The target is a YCII-related domain-containing protein from Filobasidium floriforme, possibly a single domain of it: MSTHLNRLVLRTLRNTSTTWQRRALTTSRSAAMPLYIAHLPDYPNSLERRLSVRQGHLERATKDKEQGTSIFGRAFISPDHASTTSNPNPSIDPSQPHPGMAGSIMIFRFDTIDQVWARIKEDLYWTAGVWDKENARVDQLLGVPGDEGVGEIKP

The starting design is a 72-residue minibinder: SKELKKALKKLQKYFQKKKKEMKKAGASKKELIRLDFVYEMMFDGILWLGHDEFIEQVNNNVEEVFDKYFES

In silico complex, binder last:
């Protein structure tokens, strides 16, 4: 990228009398769109509702990944199913009637946190009353070099 | 990618087929929840981790891969 900057672009950037050209160059060199982590606990006794709308939720996640706005998604498990020193494998028994799912972690890429909240509120898990609306949390991640490539699938 | 989307479609199709067969056979709530867990695990593995070898295995024989996890 830097090796393809030509003198015309750099010269235009140094010409402060042309505000439009300078702003356009600055915008094109902006940092990657921010990343956000969403911690989205489920309401108690929500498993059947979660499973009833899960396919639609997964289809939206697939679409959003293709658009680059969803980077990662995973259900997390309740502390009762988490590993401990005295019980290192409490939740890996697939014969249990409840898999221990207690909510979702999602990583999003959007310009603003308001856009993240808008996306969350469109999700079937939100509208069907799976995600606990009172305890949902969204935080912006600290930006680091290479963020623009996060979530890209290599062949 | 094309192969990833193909694998997700095969996975979904087999999951629905197996769910219908298990319900018809009188599967318990516990067995159906296990089925749902295996589906979500494989879906997340394909969509978010995207390992080419796993995607290829699903595209070659989704039934074998799914049943291995379900029956293990």
């Amino acid at each position: 990228m830097s090796t393809h900057l030509n003198r015309l672009v750099l010269r235009t950037l140094r010409n402060t009398s042309t505000t439009w050209q300078r702003r356009a160059l600055t915008t094109s060199r902006s940092a990657a769109m921010p990343l956000y982590i969403a911690h989205l606990p489920d309401y108690p006794n929500s498993l059947e509702r979660r499973l009833s709308v899960r396919q639609g939720h997964l289809e939206r996640a697939t679409k959003d990944k293709e658009q680059g706005t969803s980077i990662f998604g995973r259900a997390f498990i309740s502390p009762d199913h988490a590993s401990t020193t005295s019980n290192p494998n409490p939740s890996i028994d697939p014969s249990q009637p409840h898999p221990g799912m207690a909510g979702s972690i999602m990583i999003f890429r959007f310009d603003t946190i308001d856009q993240v909240w808008a996306r969350i509120k469109e999700d079937l898990y939100w509208t069907a009353g799976v995600w606990d609306k009172e305890n949902a949390r969204v935080d912006q991640l600290l930006g680091v070099p290479g963020d623009e490539g996060v979530g890209e699938i290599k062949p | 990618s094309k192969e990833l989307k193909k694998a997700l479609k095969k996975l979904q199709k087999y999951f629905q087929k197996k769910k219908k067969e298990m319900k018809k056979a009188g599967a318990s709530k516990k067995e159906l929840i296990r089925l749902d867990f295996v589906y979500e695990m494989m879906f997340d593995g394909i969509l978010w981790l995207g390992h080419d070898e796993f995607i290829e295995q699903v595209n070659n024989n989704v039934e074998e891969v799914f049943d291995k996890y379900f029956e293990s």

The site on the target includes a helical stretch from Leu47 to Glu66, a strand from Ile71 to Ala75, and a loop around Pro94 to Met101. The binder's first helix meets it through Lys5 and Gln12, while the second lies across it from Lys29 to Trp48. All structures here are models, and every verdict on binding comes from a computed rating of the interface, not from a measurement.

Each round mutates the best design so far and is judged against it. Mutations are always in the binder.

Round 1. What do Arg34Leu and Trp48Glu do to the complex?

Prediction: They strongly destabilize it, and no reliable binding mode emerges. Arg34 had hydrogen-bonded to the backbone of target Pro94. Trp48 had lain against target Ala61, Lys65 and Ser70 to Gly73, hydrogen-bonding to the Gly73 backbone. Leucine cannot donate such a bond and glutamate lacks the broad ring, so either could contribute. Both are discarded.

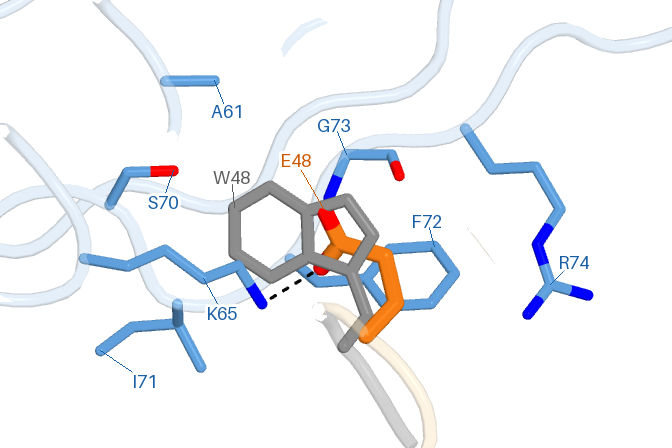
Trp48Glu near target Ala61, Lys65 and Ser70 to Arg74, with the old side chain gray, the new one orange and target residues blue. Dashes in these pictures mark polar contacts in a single prediction; the text goes by what most predictions agree on, which may be fewer bonds.

Round 2. How do Phe43Trp and Ser72Leu affect binding?

Prediction: Binding is stronger. In the second helix, Trp43 keeps the phenylalanine's packing against target Leu58 and adds a hydrogen bond to target Thr62, which its ring NH makes possible. Terminal Ser72 only grazed target Pro94, and Leu72 makes no lasting contact. The tryptophan is the likelier cause, though it is not tested alone. Both mutations carry forward.

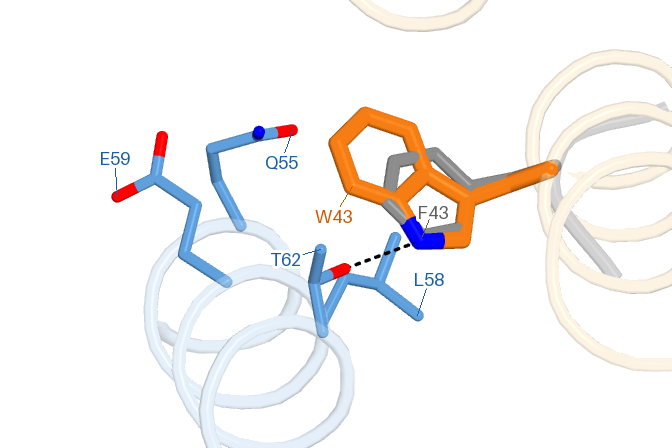
Phe43Trp with target Gln55, Leu58, Glu59 and Thr62.

Round 3. What is the effect of Leu4Arg, Phe37Tyr and Trp48Phe?

Prediction: It is strongly negative, and the binder shifts. Phe48 loses the tryptophan's contacts with target Ala61 and Ser70 and its bond to Gly73. Tyr37 gives up the phenylalanine's packing on target Ser91, Ile92 and Pro99, while binder Leu47 loses its backbone hydrogen bond to target Lys65. Position 4 is marginal either way. None is kept.

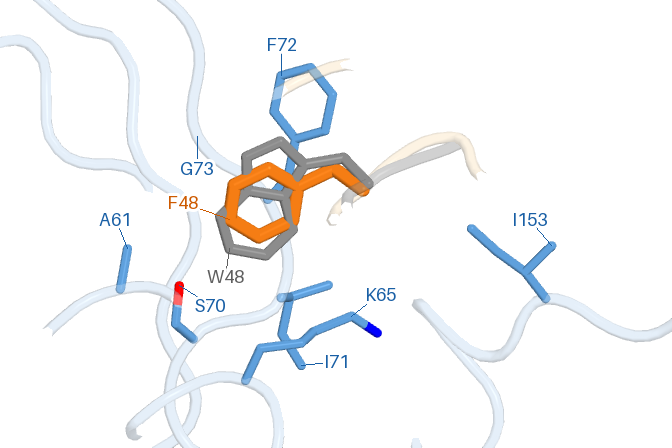
Trp48Phe with target Ala61, Lys65, Ser70 to Gly73 and Ile153.

Round 4. And Phe37Tyr with Trp48Phe, leaving Leu4 unchanged?

Prediction: Affinity again decreases sharply, so the loss does not require Arg4. Phe48 covers much of the tryptophan's patch but has no NH for target Gly73, and Tyr37 merely brushes target Arg54. Binder Trp43 gains a bond to the target Leu58 backbone, while binder Gln12 leaves target Gln55. The two aromatic swaps cannot be separated, and both are dropped.

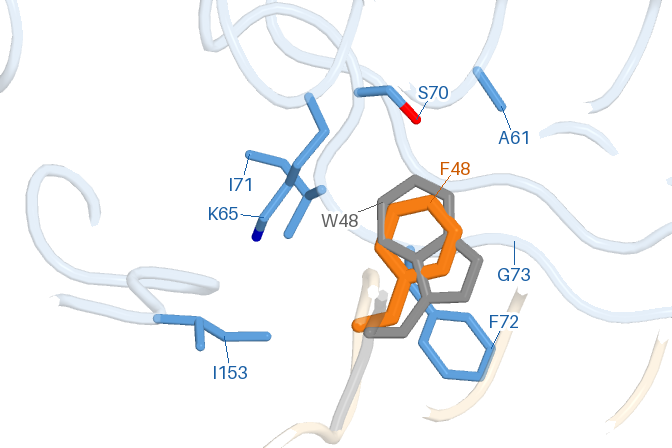
Trp48Phe beside target Ala61, Lys65, Ser70 to Gly73 and Ile153.

Round 5. How does the design fare with Leu4Arg and Asp44Gln?

Prediction: The pair is highly deleterious, leaving the binder without a dependable placement. Leu4 had only grazed target Lys65, and Asp44 target Leu58, Gly73 and Arg74. Such light contacts do not explain the result, although removing a negative charge near that arginine may matter. The best design so far stands.

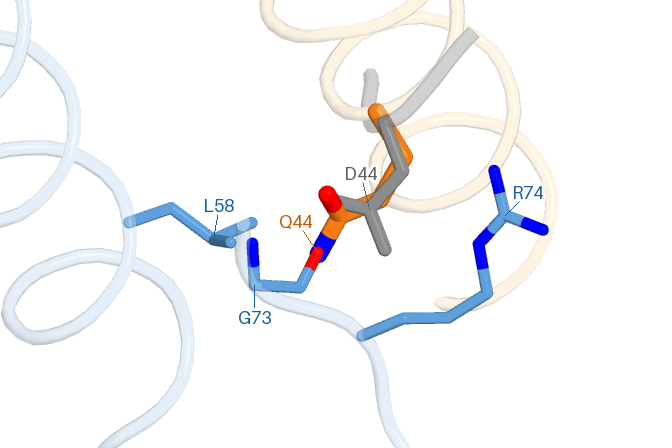
Asp44Gln with target Leu58, Gly73 and Arg74.

Round 6. What follows from Phe37Arg and Tyr39Asn?

Prediction: Binding is much weaker, and the model settles on no trustworthy complex. Phe37 had rested on the target loop at Ser91, Ile92 and Pro99, and Tyr39 had hydrogen-bonded to target Gln55. Charged arginine probably suits that largely nonpolar loop surface poorly, and asparagine has less reach than tyrosine. Neither is retained.

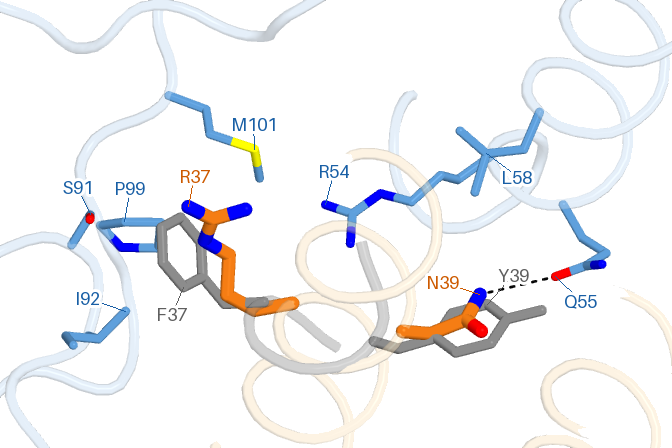
Phe37Arg and Tyr39Asn with target Arg54, Gln55, Leu58, Ser91, Ile92, Pro99 and Met101.

Round 7. Where do Lys30Ile, Asp36Ile and Leu49Ile take the affinity?

Prediction: It decreases greatly. Ile36 preserves the packing on target Leu51 and Arg54 and the backbone hydrogen bond to Arg54, but cannot form the aspartate's salt bridge, a plausible source of the loss. Ile30 gains packing on target Pro97, Ile49 stays peripheral, and binder Trp48 loses target Ala61. The set is discarded.

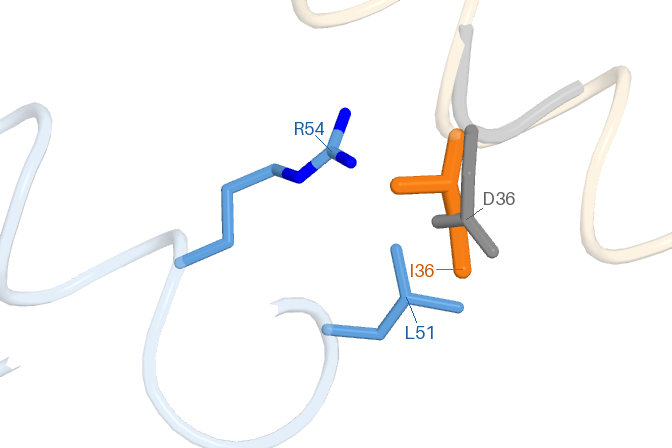
Asp36Ile with target Leu51 and Arg54.

Round 8. What happens with Leu8Arg and Trp48His?

Prediction: The complex is greatly destabilized, with no credible arrangement of the chains. Histidine offers a ring NH, but is smaller and more polar than tryptophan and may not span the target from Ala61 to Gly73. Leu8 hardly met target Thr62, though a charge there could disturb the binder's own helix packing. Both are set aside.

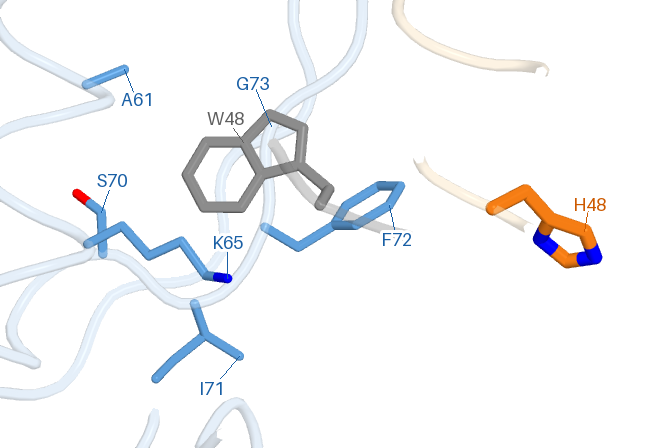
Trp48His, laid onto the earlier design's pose, with target Ala61, Lys65 and Ser70 to Gly73.

Round 9. What comes of Lys5Arg, His51Asp and Leu72Ser?

Prediction: The combination is beneficial. Arg5 packs against target Glu66 and forms a salt bridge with it, as the lysine did. Loop positions 51 and 72 make no lasting target contact before or after, while binder Tyr39 gains packing on target Arg54. The contacts do not single out a cause. All three carry forward, restoring the original Ser72.

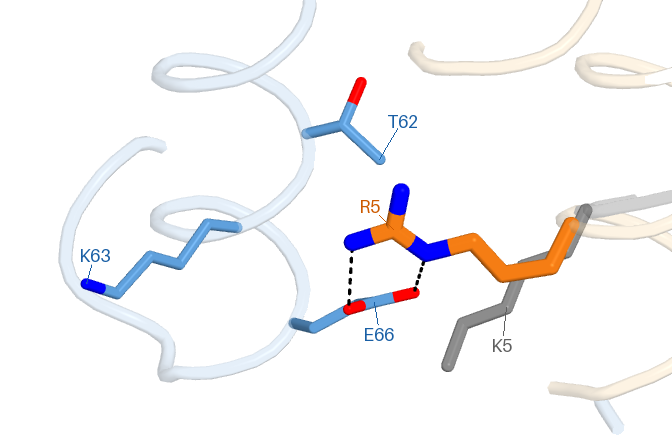
Lys5Arg with target Thr62, Lys63 and Glu66.

Round 10. How does binding respond to Phe15Leu, Phe37Tyr and Asp44Thr?

Prediction: It is far weaker, despite some new contacts. Tyr37 stays on target Pro99 and adds a hydrogen bond to the Ser91 backbone, and Thr44 packs on target Arg74. Position 15 still just skims target Arg54. However, binder Trp43 loses its bond to target Thr62, and the charge at 44 is gone; either may outweigh the gains. Nothing is kept.

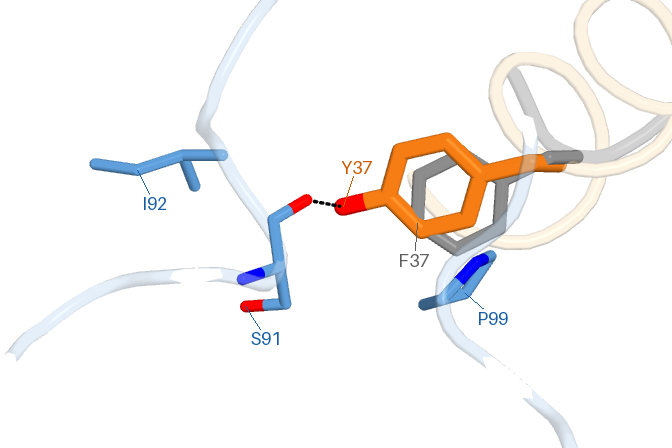
Phe37Tyr with target Ser91, Ile92 and Pro99.

Round 11. What is the outcome of Asp44Asn and Leu47Ala?

Prediction: The effect is severely negative, and the binder's position becomes uncertain. Leu47 had nestled against target Ala61, Thr62 and Lys65, a surface alanine is probably too short to cover. Asparagine keeps the aspartate's shape but removes its charge near target Arg74. Both are dropped.

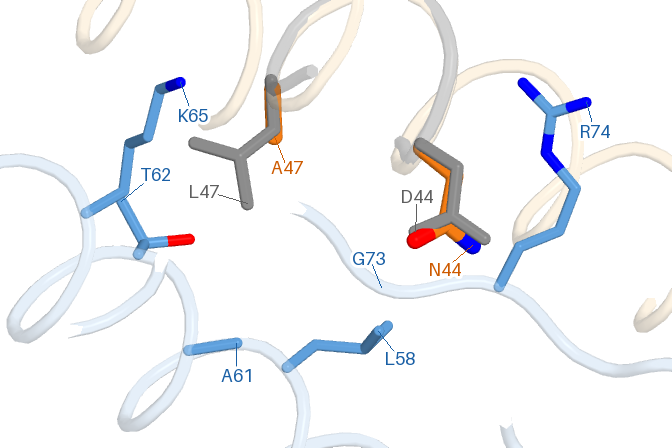
Leu47Ala and Asp44Asn, laid onto the earlier design's pose, with target Leu58, Ala61, Thr62, Lys65, Gly73 and Arg74.

Round 12. How do Asp36Thr and Leu49Val compare?

Prediction: Affinity decreases markedly. Like isoleucine, Thr36 holds the packing and backbone bond but forfeits the salt bridge to target Arg54, suggesting that a hydroxyl cannot replace the charge. Val49 grazes target Arg74 as leucine did, and binder Arg5 loses packing on target Glu66. The best design so far is unchanged.

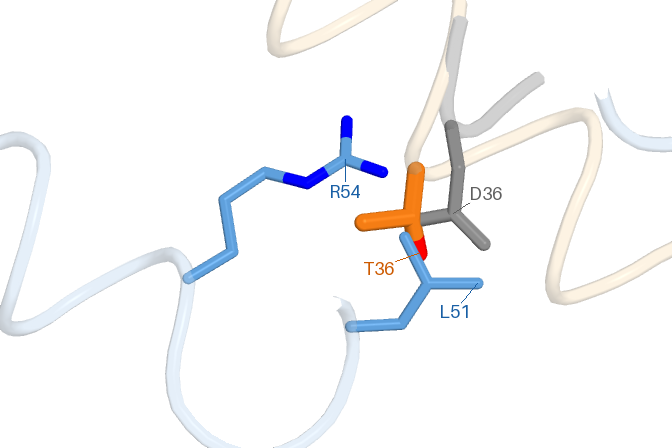
Asp36Thr with target Leu51 and Arg54.

Round 13. What do Tyr39Glu, Leu47Glu and Leu49Tyr bring?

Prediction: They heavily destabilize the complex, which has no convincing geometry. Glutamates might seem good partners for target Arg54 and Lys65, but Tyr39 and Leu47 had packed against those residues, probably using their nonpolar surfaces. Leu49 had little target contact to lose. All three are discarded.

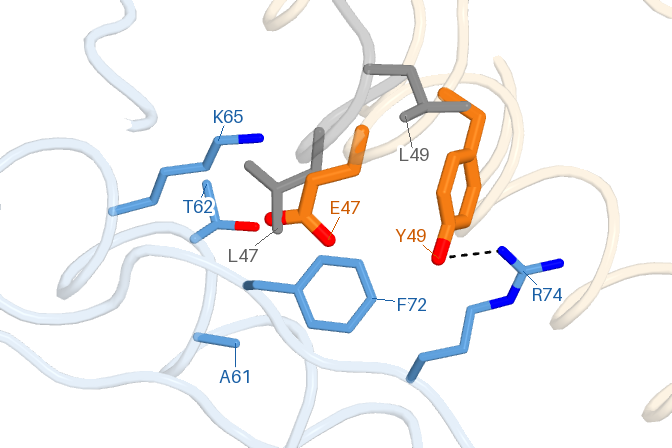
Leu47Glu and Leu49Tyr with target Ala61, Thr62, Lys65, Phe72 and Arg74.

Round 14. What is the result of Phe15Leu and Leu49Pro?

Prediction: The pair is very deleterious. Both positions had only light target contacts, yet packing is lost elsewhere: binder Gln12 with target Gln55, binder Asp36 with target Leu51, and binder Trp48 with target Ala61. Binder Leu4 gains packing on target Lys65. Proline may distort the end of the second helix, or the smaller Leu15 may loosen the fold. Neither is kept.

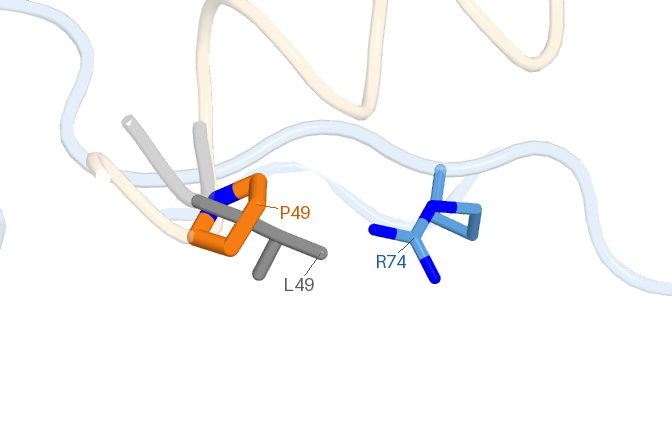
Leu49Pro with target Arg74.

Round 15. How do Gln12Thr and Phe15Trp play out in the first helix?

Prediction: Binding is substantially weaker. The shorter Thr12 scarcely reaches target Gln55, where glutamine had packed. Trp15 only brushes target Arg54 and Gln55, and binder Asp36 stops packing on Arg54, perhaps because the larger ring nudges its surroundings. Both are left behind.

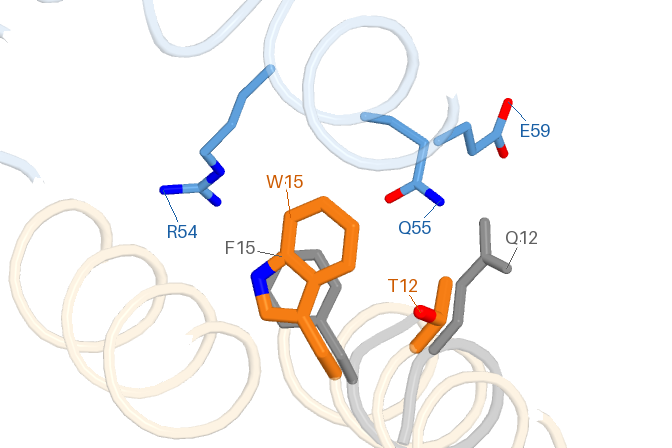
Gln12Thr and Phe15Trp with target Arg54, Gln55 and Glu59.

Round 16. What changes with Leu47Phe and Leu49Arg?

Prediction: Affinity decreases steeply, and no well-defined complex is found. Phenylalanine may be too bulky for leucine's place against target Ala61, Thr62 and Lys65, while Arg49 would bring a positive charge near target Arg74. Either could be responsible, and neither is carried forward.

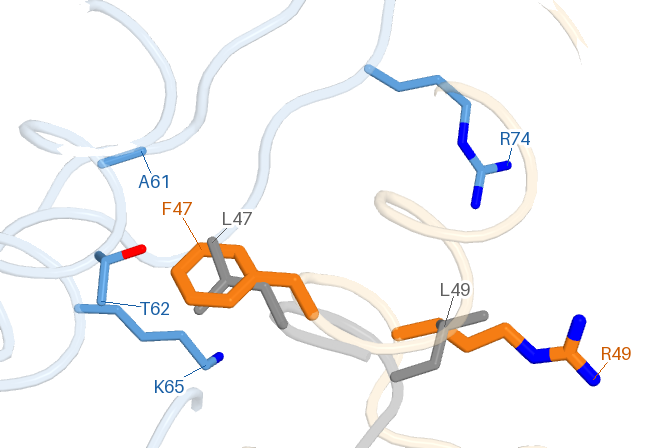
Leu47Phe and Leu49Arg with target Ala61, Thr62, Lys65 and Arg74.

Round 17. What effect do Leu8Val, Phe15Met and Asp36Asn have?

Prediction: A large negative one. Asn36 loses all lasting target contact, including the salt bridge to Arg54, again pointing to the charge. Met15 leaves target Arg54, and Val8 remains marginal. Binder Gln12 and Ile33 lose packing on target Gln55 and His98, respectively, although binder Trp43 gains it on Gln55. The set is dropped.

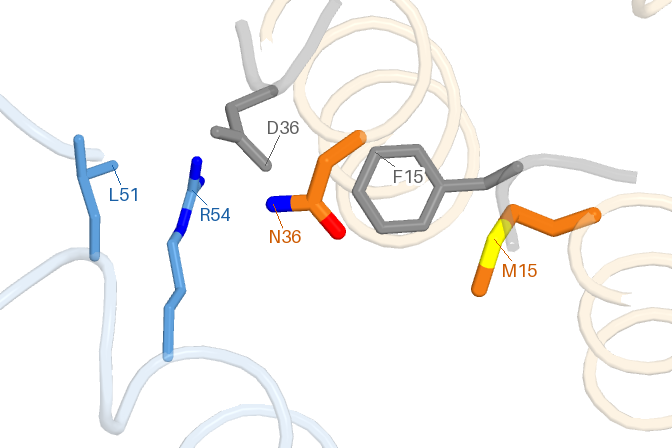
Asp36Asn and Phe15Met with target Leu51 and Arg54.

Round 18. What do Tyr39Leu and Leu49Met do to binding?

Prediction: It becomes much weaker. Leu39 only skims target Arg54 and Gln55, losing the tyrosine's packing on the first and hydrogen bond to the second. Met49 stays at the fringe by target Arg74. The contacts point to the missing tyrosine, though it is not changed alone. Neither is kept.

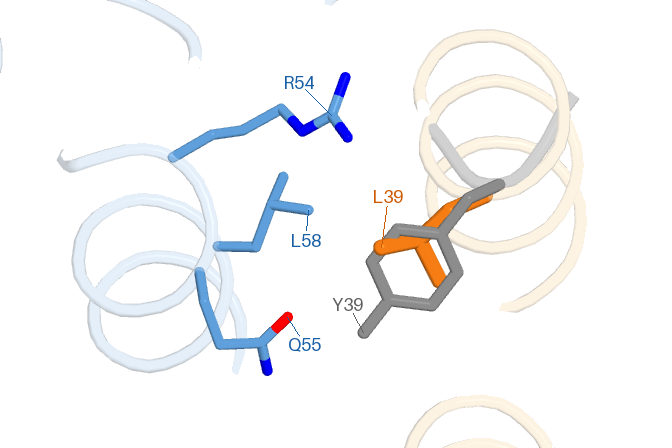
Tyr39Leu with target Arg54, Gln55 and Leu58.

The best design overall comes from round 9 and differs from the start by Lys5Arg, Phe43Trp and His51Asp. Its interface is modelled with confidence, and its predicted binding is far stronger than the start's: SKELRKALKKLQKYFQKKKKEMKKAGASKKELIRLDFVYEMMWDGILWLGDDEFIEQVNNNVEEVFDKYFES

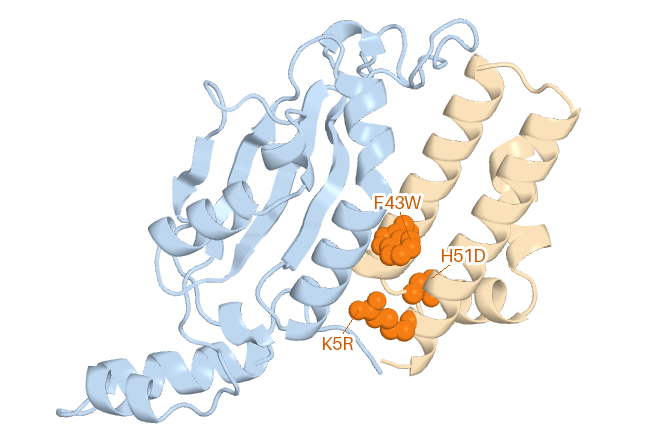
The whole final complex, with the target pale blue, the binder pale orange and side chains that differ from the start as orange spheres.

Because mutations came in groups, the preferences at single positions are inferences. The predictions favor a second helix carrying acidic Asp36 against target Arg54, with Glu40 bridging target Arg50 and Arg54. They favor Tyr39 to pack on target Arg54 and bond to Gln55, and Phe37 against target Pro99. Further along, they favor large rings that also donate hydrogen bonds: Trp43 at target Leu58 and Thr62, and Trp48 across the target strand at Gly73. Between these, medium-sized, nonpolar Leu47 fits target Ala61, Thr62 and Lys65. In the first helix, a basic residue at 5 pairs with target Glu66, and Gln12 reaches target Gln55.

The predictions argue against neutralizing binder Asp36 or Asp44, shrinking Trp48, replacing Phe37 or Tyr39, or making position 47 small, charged or aromatic. Binder Leu8, Phe15 and Leu49 are also best left alone: they hardly contact the target, yet every variant that changed them is predicted to bind much more weakly.